Mutations in a nanobody directed at a Cytophagia protein

The target was a carboxypeptidase regulatory-like domain-containing protein from Cytophagia, or possibly one domain of it: MKRLLMIVLLAGAAMAMPNEAEAQIFSTKLRLTVLDELGNIVKGAEVALYKTEADYAREENPVQEPMLTDQKGRVTFKKLTPMSYWVVVRKGDKDNAGGGEIVSKLEEGKLNKANVVISDGL

The starting binder was a 117-residue nanobody: EVQLVESGGGLVQPGGSLTLSCAASGFTLRSYNMAWYRQAPGKKRELVAFIDQDGTTIYMDSVKGRFTISRDNAKNSVYLQMNSLRAEDTAVYYCAATPGNFVERSWGQGTLVTVSS

Computed backbone of the complex, before any changes:
């Protein structure tokens, strides 16, 4: 019992290897929850991320394949560079323009969470 | 409770200038991303300018070189300096606050800017 505890504690200190920084970048995720203006989740909304305003304005060159929100109104983008992103969310006549278009710089190596509201116009 | 109060709107001639202010209360501005939006009659609300917690700014193309967003965390306030105003800039201007990297916003009541000759 005592010898096993001493060995386990010392082995834990070796977890700080150089490859952990690269693994944390590859584990950077963004989960978006899509809501309407009444606060209801929105299933089947198309979500796309863009690196630049120009790409966002033209809706060209998304950083990954656009995704549809699931039964909980959610999508998760994985293996993201920890930067800011422009977001387009659309379902029918509703979109997120004028309600929030920029996700701030993602925290590296974490599941980042954000809500996006869509509407037909304010 | 989070509150945002815009001020500084008014009537101005084309080519003129205005400074909008957004006073925040109920929270510390330092940890928030801030933005100005505008909505003209019969049009959808649109982003004008964005400033993150580190002071990094983003502007829509239509206002670049004419508008400047700034923040003063000590005064818990955000500003929009508007120069070379055009009739197309006529709108109600709204301040918006977003904690951290969330997209969800808190909104002010708006301040009217009218650019008319």
């Amino acid at each position: 019992m005592k010898r096993l505890l001493m060995i386990v504690l010392l082995a834990g200190a070796a977890m700080a290897m150089p490859n952990e920084a690269e693994a944390q970048i590859f584990s950077t995720k963004l989960r978006l929850t899509v809501l309407d203006e009444l606060g209801n989740i929105v299933k089947g909304a198309e979500v796309a991320l863009y690196k630049t305003e120009a790409d966002y304005a033209r809706e060209e060159n998304p950083v990954q394949e656009p995704m549809l929100t699931d039964q909980k109104g959610r999508v998760t983008f994985k293996k993201l560079t920890p930067m800011s992103y422009w977001v387009v969310v659309r379902k029918g006549d509703k979109d997120n323009a004028g309600g929030g278009e920029i996700v701030s710089k993602l925290e590296e190596g974490k599941l980042n969470k954000a809500n996006v509201v869509i509407s037909d116009g304010l | 409770e989070v509150q945002l109060v815009e001020s500084g709107g008014g009537l101005v001639q084309p080519g003129g200038s205005l400074t909008l202010s957004c006073a925040a209360s109920g929270f510390t501005l330092r940890s928030y991303n801030m933005a100005w939006y505008r909505q003209a009659p019969g049009k959808k609300r649109e982003l004008v300018a964005f400033i993150d917690q580190d002071g990094t700014t983003i502007y829509m193309d239509s206002v670049k070189g004419r508008f400047t967003i700034s923040r003063d965390n000590a005064k818990n306030s955000v500003y929009l300096q508007m120069n070379s105003l055009r009739a197309e800039d006529t709108a109600v201007y709204y301040c918006a606050a977003t904690p951290g990297n969330f997209v969800e916003r808190s909104w002010g009541q708006g301040t009217l800017v009218t650019v008319s000759s």

The site consisted largely of a glycine-rich target loop, from Asp95 to Ser104, and neighboring strands. Binder Leu47, Phe50 and Ile58 lay against target Ile102, while binder Leu47, Ile58 and Met60 covered target Trp86. Binder Asn33, in CDR1, hydrogen-bonded to target Ser104, and binder Val103, in CDR3, rested on the target strand carrying Asn115 and Val116.

Residues are numbered sequentially along each chain, not by an antibody scheme. All structures were computed, and every binding outcome is a prediction from the modeled interface, not a measurement.

Carrying threonine 56 to asparagine, the binder was unchanged in predicted binding relative to the starting design. Neither small polar residue made a lasting target contact from this CDR2 position. Binder Phe102 gained packing against target Val103 and Val116 without evident benefit, and the mutation was not kept.

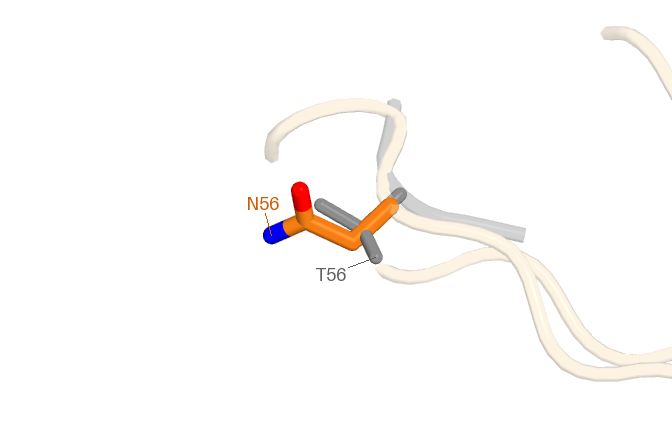
Threonine 56 to asparagine, with the old side chain gray and the new one orange; target residues, blue in close-ups, are too distant to appear. These views use one predicted model apiece and draw its polar contacts as dashes; the text counts only contacts that most of the models share.

Introducing phenylalanine 102 to tyrosine left the predicted affinity unchanged. In CDR3, the phenylalanine had no steady partner, and the tyrosine only grazed target Lys113 and Ala114, so the added hydroxyl apparently found little to do.

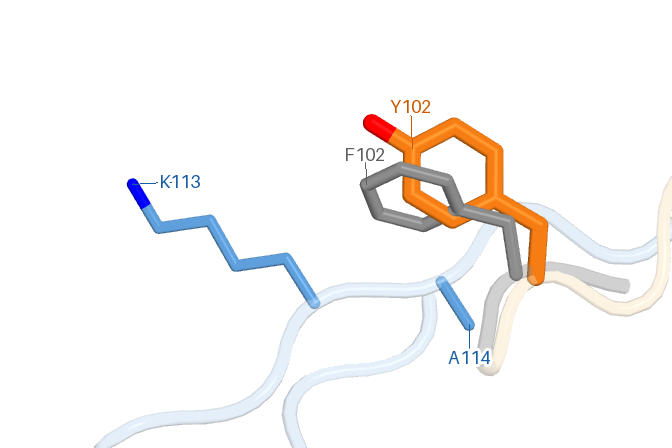
Phenylalanine 102 to tyrosine, beside target Lys113 and Ala114.

In the glycine 100 to proline variant, the modeled interaction was preserved. The glycine had brushed target Ser104, whereas proline made no persistent contact. CDR3 seemed to tolerate a stiffer backbone here without profiting from it.

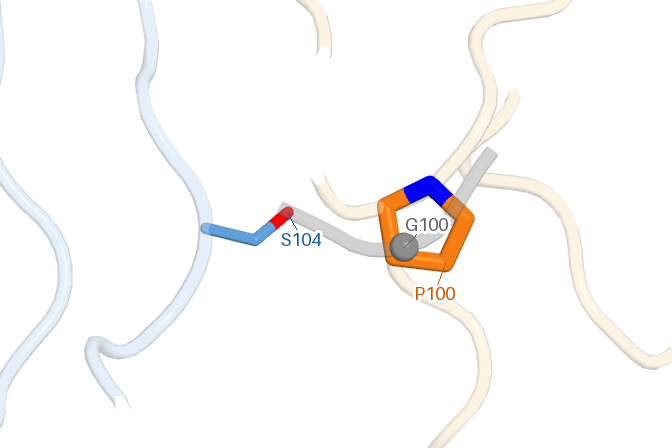
Glycine 100 to proline, near target Ser104.

With arginine 105 changed to threonine, predicted binding matched that of the starting design. The long CDR3 arginine had skimmed target Gly99, Gly100 and Glu101, and threonine lost those contacts. Despite the nearby glutamate, the positive charge probably contributed little.

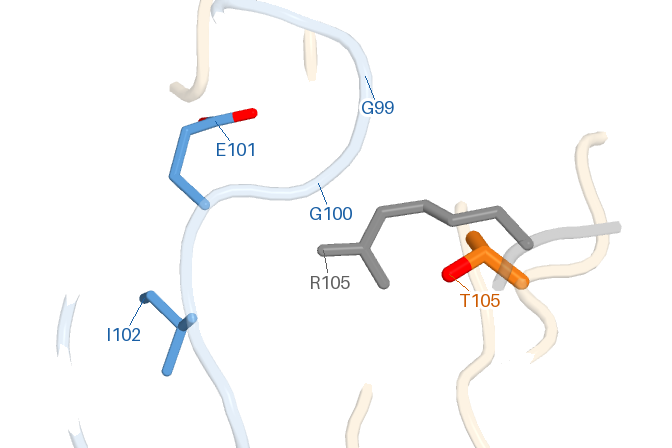
Arginine 105 to threonine, with target Gly99 through Ile102.

Introducing phenylalanine 50 to leucine together with tyrosine 59 to phenylalanine decreased the predicted affinity. Of these CDR2 residues, Phe50 had packed against target Ile102, and Tyr59 had scarcely reached target Glu53. The variant could not be placed reliably on the target. Loss of the ring at position 50 was a plausible cause, but neither mutation was tested alone.

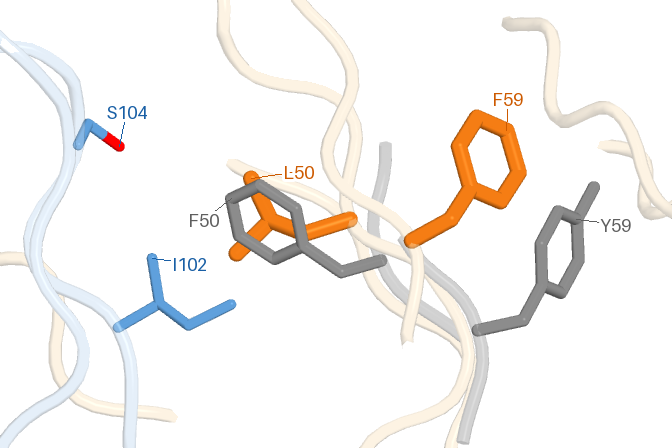
Phenylalanine 50 to leucine and tyrosine 59 to phenylalanine, with target Ile102 and Ser104.

In the asparagine 101 to leucine variant, the computed interaction was maintained. Light CDR3 contacts with target Asn112, Lys113 and Ala114 gave way to packing against Ser104, Asn112 and Ala114, and binder Phe102 settled onto target Gly100, Ile102 and Val103. The contacts did not explain why this added packing brought no gain.

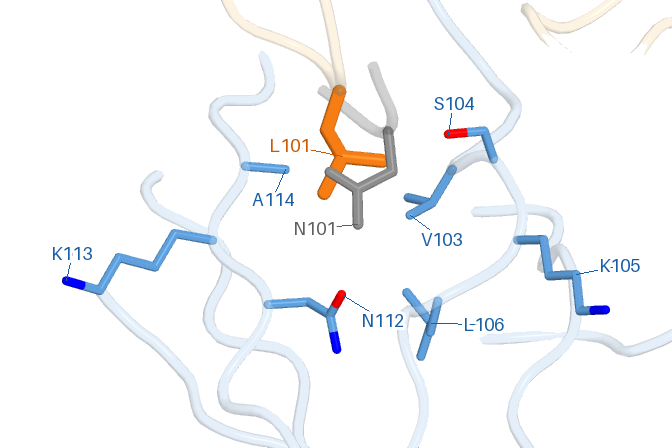
Asparagine 101 to leucine, among target residues including Ser104, Asn112, Lys113 and Ala114.

Carrying phenylalanine 50 to valine, the binder was impaired in predicted binding. Where the ring had lain against target Ile102, valine hardly reached it. Both side chains are hydrophobic, which suggested that size and shape mattered as well.

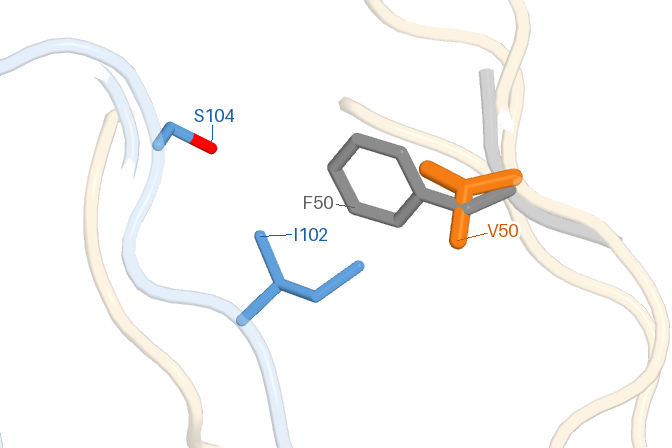
Phenylalanine 50 to valine, beside target Ile102 and Ser104.

Combining phenylalanine 50 to valine with valine 103 to glutamine greatly decreased the predicted affinity. The original residues had contacted target Ile102 and the Asn115–Val116 pair, respectively, and the variant yielded no dependable complex. Because the loss exceeded that from Val50 alone, the polar glutamine probably added harm beside a partly hydrophobic surface.

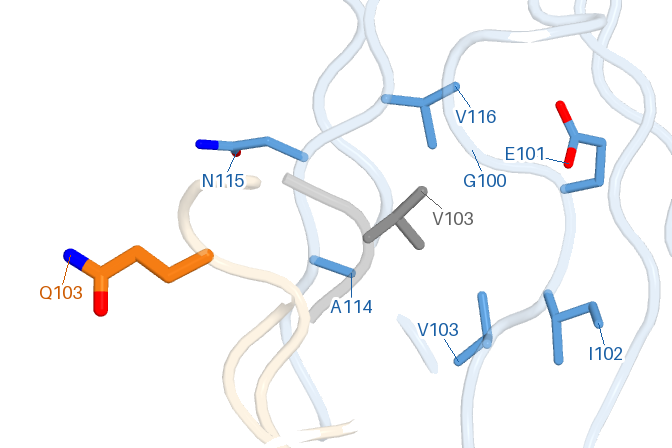
Valine 103 to glutamine, overlaid on the earlier design's pose, with target residues including Ile102, Asn115 and Val116.

In the valine 103 to proline variant, the predicted interaction was weakened. The model was too uncertain to show what replaced the valine's packing against target Asn115 and Val116. Proline restricts the backbone and lacks an amide hydrogen, either of which might suit a position beside a strand poorly.

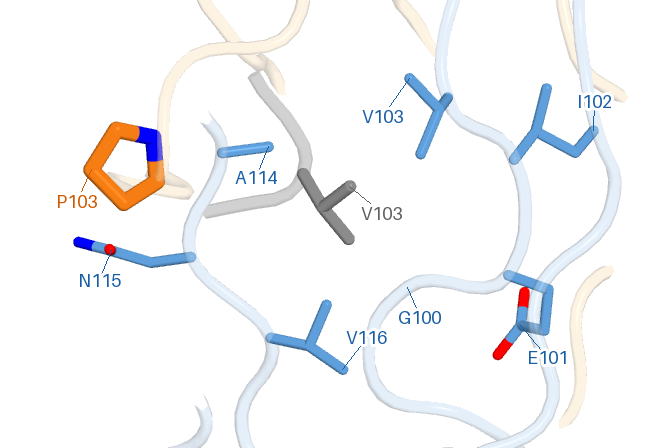
Valine 103 to proline, overlaid on the earlier design's pose, with target Gly100 through Val103 and Ala114 through Val116.

With glycine 100 changed to alanine, predicted binding was level with the starting design, still the best design so far. The faint contact with target Ser104 disappeared, and binder Val103 gained a backbone hydrogen bond with target Asn115, to no net advantage.

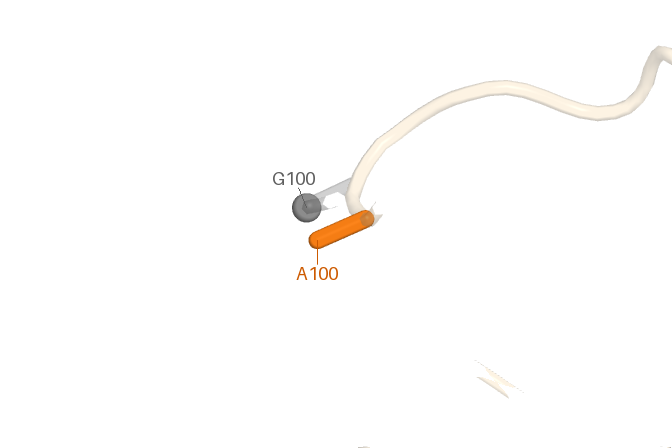
Glycine 100 to alanine, with no target residue near enough to be drawn.

Introducing arginine 105 to tyrosine increased the predicted affinity. Whereas arginine had only skimmed the target loop, tyrosine packed against its Gly100, and binder Glu104 gained contact with target Val117. Glycine leaves the backbone exposed, and a flat ring may cover that surface better than flexible arginine or short threonine. This variant became the best design so far.

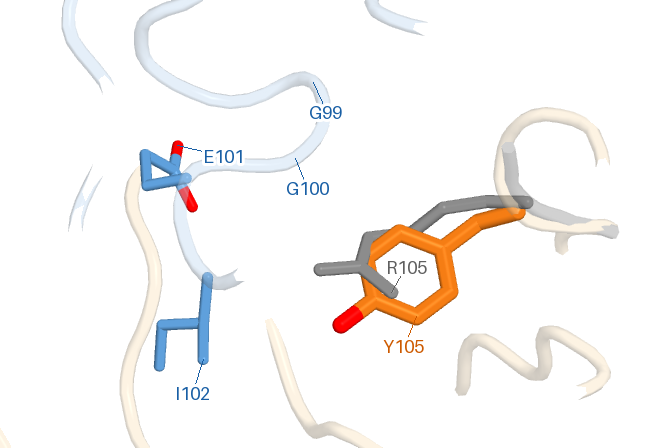
Arginine 105 to tyrosine, with target Gly99 through Ile102.

In the tyrosine 105 to histidine variant of that design, the modeled interaction was weakened. Packing against target Gly100 dwindled to marginal contact with Gly99 and Gly100. The smaller, more polar ring presumably covered the loop less well, and Tyr105 was retained.

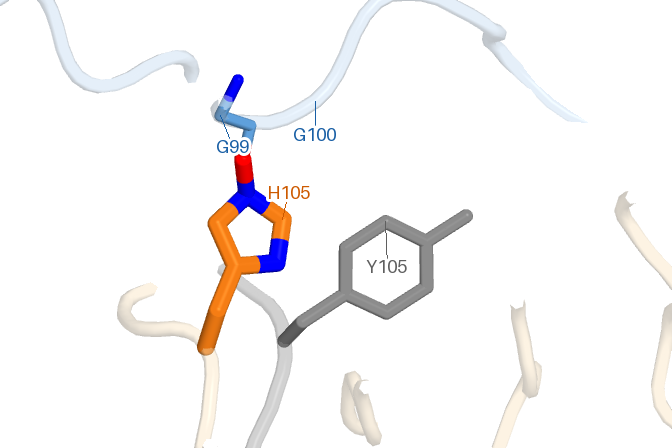
Tyrosine 105 to histidine, beside target Gly99 and Gly100.

Carrying phenylalanine 102 to tyrosine alongside Tyr105, the binder was unchanged in predicted binding. A glancing contact with target Lys113 extended to Ala114 and Asn115 but remained slight, and Phe102 stayed.

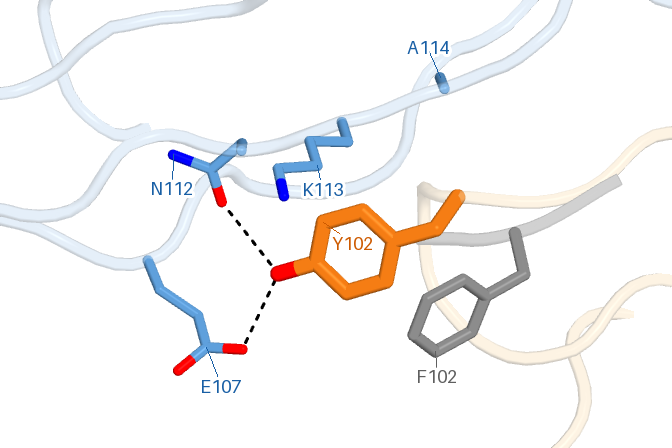
Phenylalanine 102 to tyrosine, with target Glu107, Asn112, Lys113 and Ala114.

Introducing phenylalanine 50 to glycine sharply decreased the predicted affinity. No trustworthy arrangement of the two chains emerged. Removing the side chain probably uncovered target Ile102 and may also have loosened the binder's own strand.

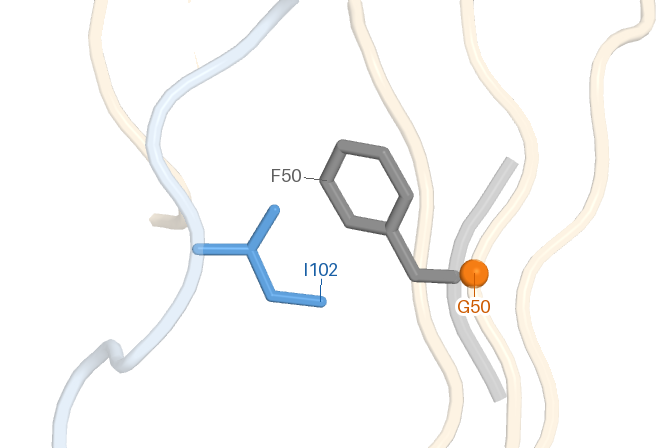
Phenylalanine 50 to glycine, next to target Ile102.

In the variant pairing phenylalanine 50 to isoleucine with asparagine 101 to aspartate, the computed interaction was greatly weakened. Binder Phe50 had rested on target Ile102, while binder Asn101 had lightly touched target Ser104 and Asn112 through Ala114. The new contacts could not be assigned with confidence. The result fitted the other losses of Phe50, although the added charge could have contributed.

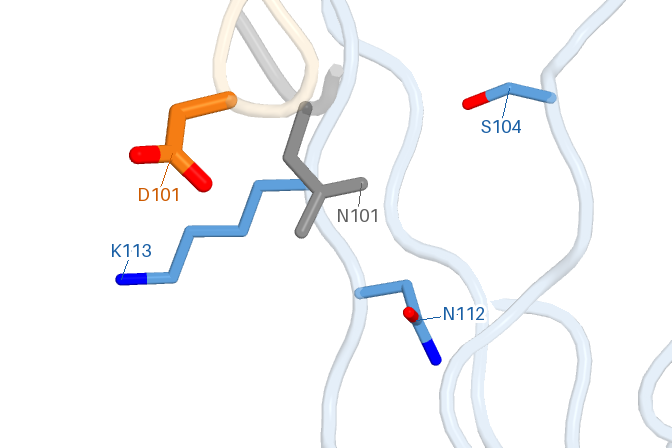
Asparagine 101 to aspartate, overlaid on the earlier design's pose, with target Ser104, Asn112 and Lys113.

Carrying asparagine 33 to aspartate and valine 103 to leucine, the binder was improved in predicted binding over the best design so far. Asp33 kept the hydrogen bond to target Ser104. In the Tyr105 design, binder Val103 had only grazed target Asn115. Leucine formed a backbone hydrogen bond with that residue and packed among target Val87, Gly100, Ile102, Val103 and Val116, while binder Asn101 gained packing against target Val103. The longer side chain plausibly filled a hydrophobic recess between loop and strand, but the effects of the two mutations were not separated. Both were carried forward.

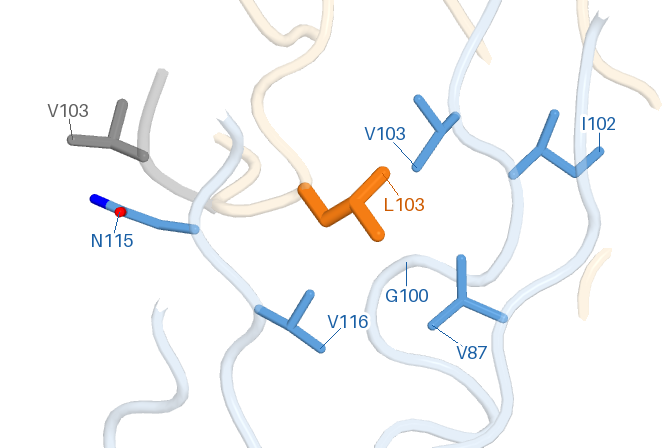
Valine 103 to leucine, with the earlier binder overlaid on the new pose, among target Val87, Gly100, Ile102, Val103, Asn115 and Val116.

Introducing glycine 100 to alanine into this design increased the predicted affinity. Alanine, like glycine, only brushed target Ser104, but its neighbors' contacts changed. Binder Asn101 exchanged its packing against target Val103 for hydrogen bonds with target Ser104, and the backbone of binder Phe102 bonded to that of target Asn115. Alanine may have steadied a CDR3 conformation that depended on the intervening mutations, since it had been neutral in the starting design. It was kept.

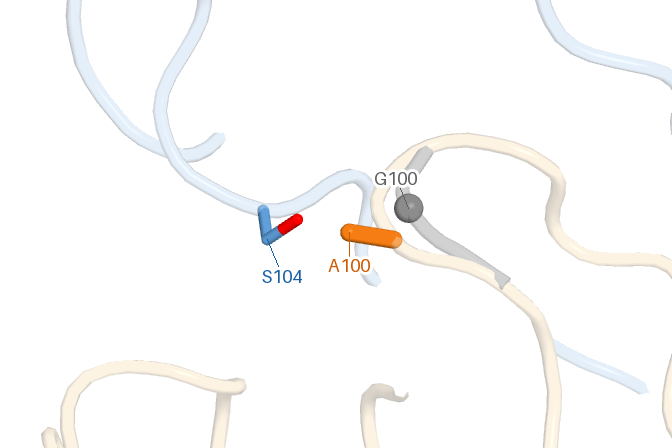
Glycine 100 to alanine, near target Ser104.

In the phenylalanine 102 to tyrosine variant of the Ala100 design, the modeled interaction was preserved. The backbone bond to target Asn115 remained, while packing against that residue was replaced by another hydrogen bond, possibly an even trade. A new salt bridge between binder Lys64 and target Glu53 brought no evident gain, and Phe102 was retained.

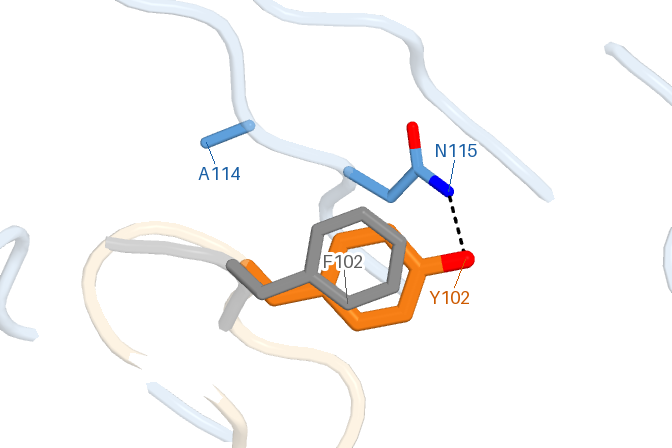
Phenylalanine 102 to tyrosine, beside target Ala114 and Asn115.

The best design overall carried Asp33, Ala100, Leu103 and Tyr105, had a confidently modeled interface, and was predicted to bind far better than the starting nanobody: EVQLVESGGGLVQPGGSLTLSCAASGFTLRSYDMAWYRQAPGKKRELVAFIDQDGTTIYMDSVKGRFTISRDNAKNSVYLQMNSLRAEDTAVYYCAATPANFLEYSWGQGTLVTVSS

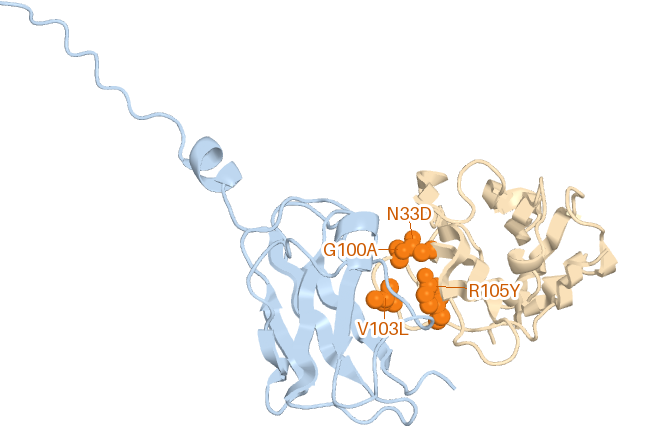
The final complex, with the target pale blue, the binder pale orange and side chains that differ from the start as orange spheres.

Overall, the predictions favored a binder that covered target Trp86 and Ile102 with hydrophobic side chains at positions 47, 50, 58 and 60. Of these, only Phe50 was varied, and every variant lacking it fared worse. Untested framework residues also held the target loop: binder Tyr37 and Arg45 through hydrogen bonds, Trp107 through packing, and Lys44 through a salt bridge to target Asp95.

In CDR3, the predictions favored tyrosine at 105 over the target's glycines and a hydrophobic leucine at 103 between loop and strand, the latter tested only together with Asp33, a CDR1 hydrogen-bond partner for target Ser104. In that setting they also favored alanine at 100, with binder Asn101 and Phe102 bonding to target Ser104 and Asn115, respectively. They were indifferent to asparagine at 56 and tyrosine at 102. They argued against smaller, nonaromatic residues at 50, histidine in place of Tyr105, and proline or, probably, glutamine at 103.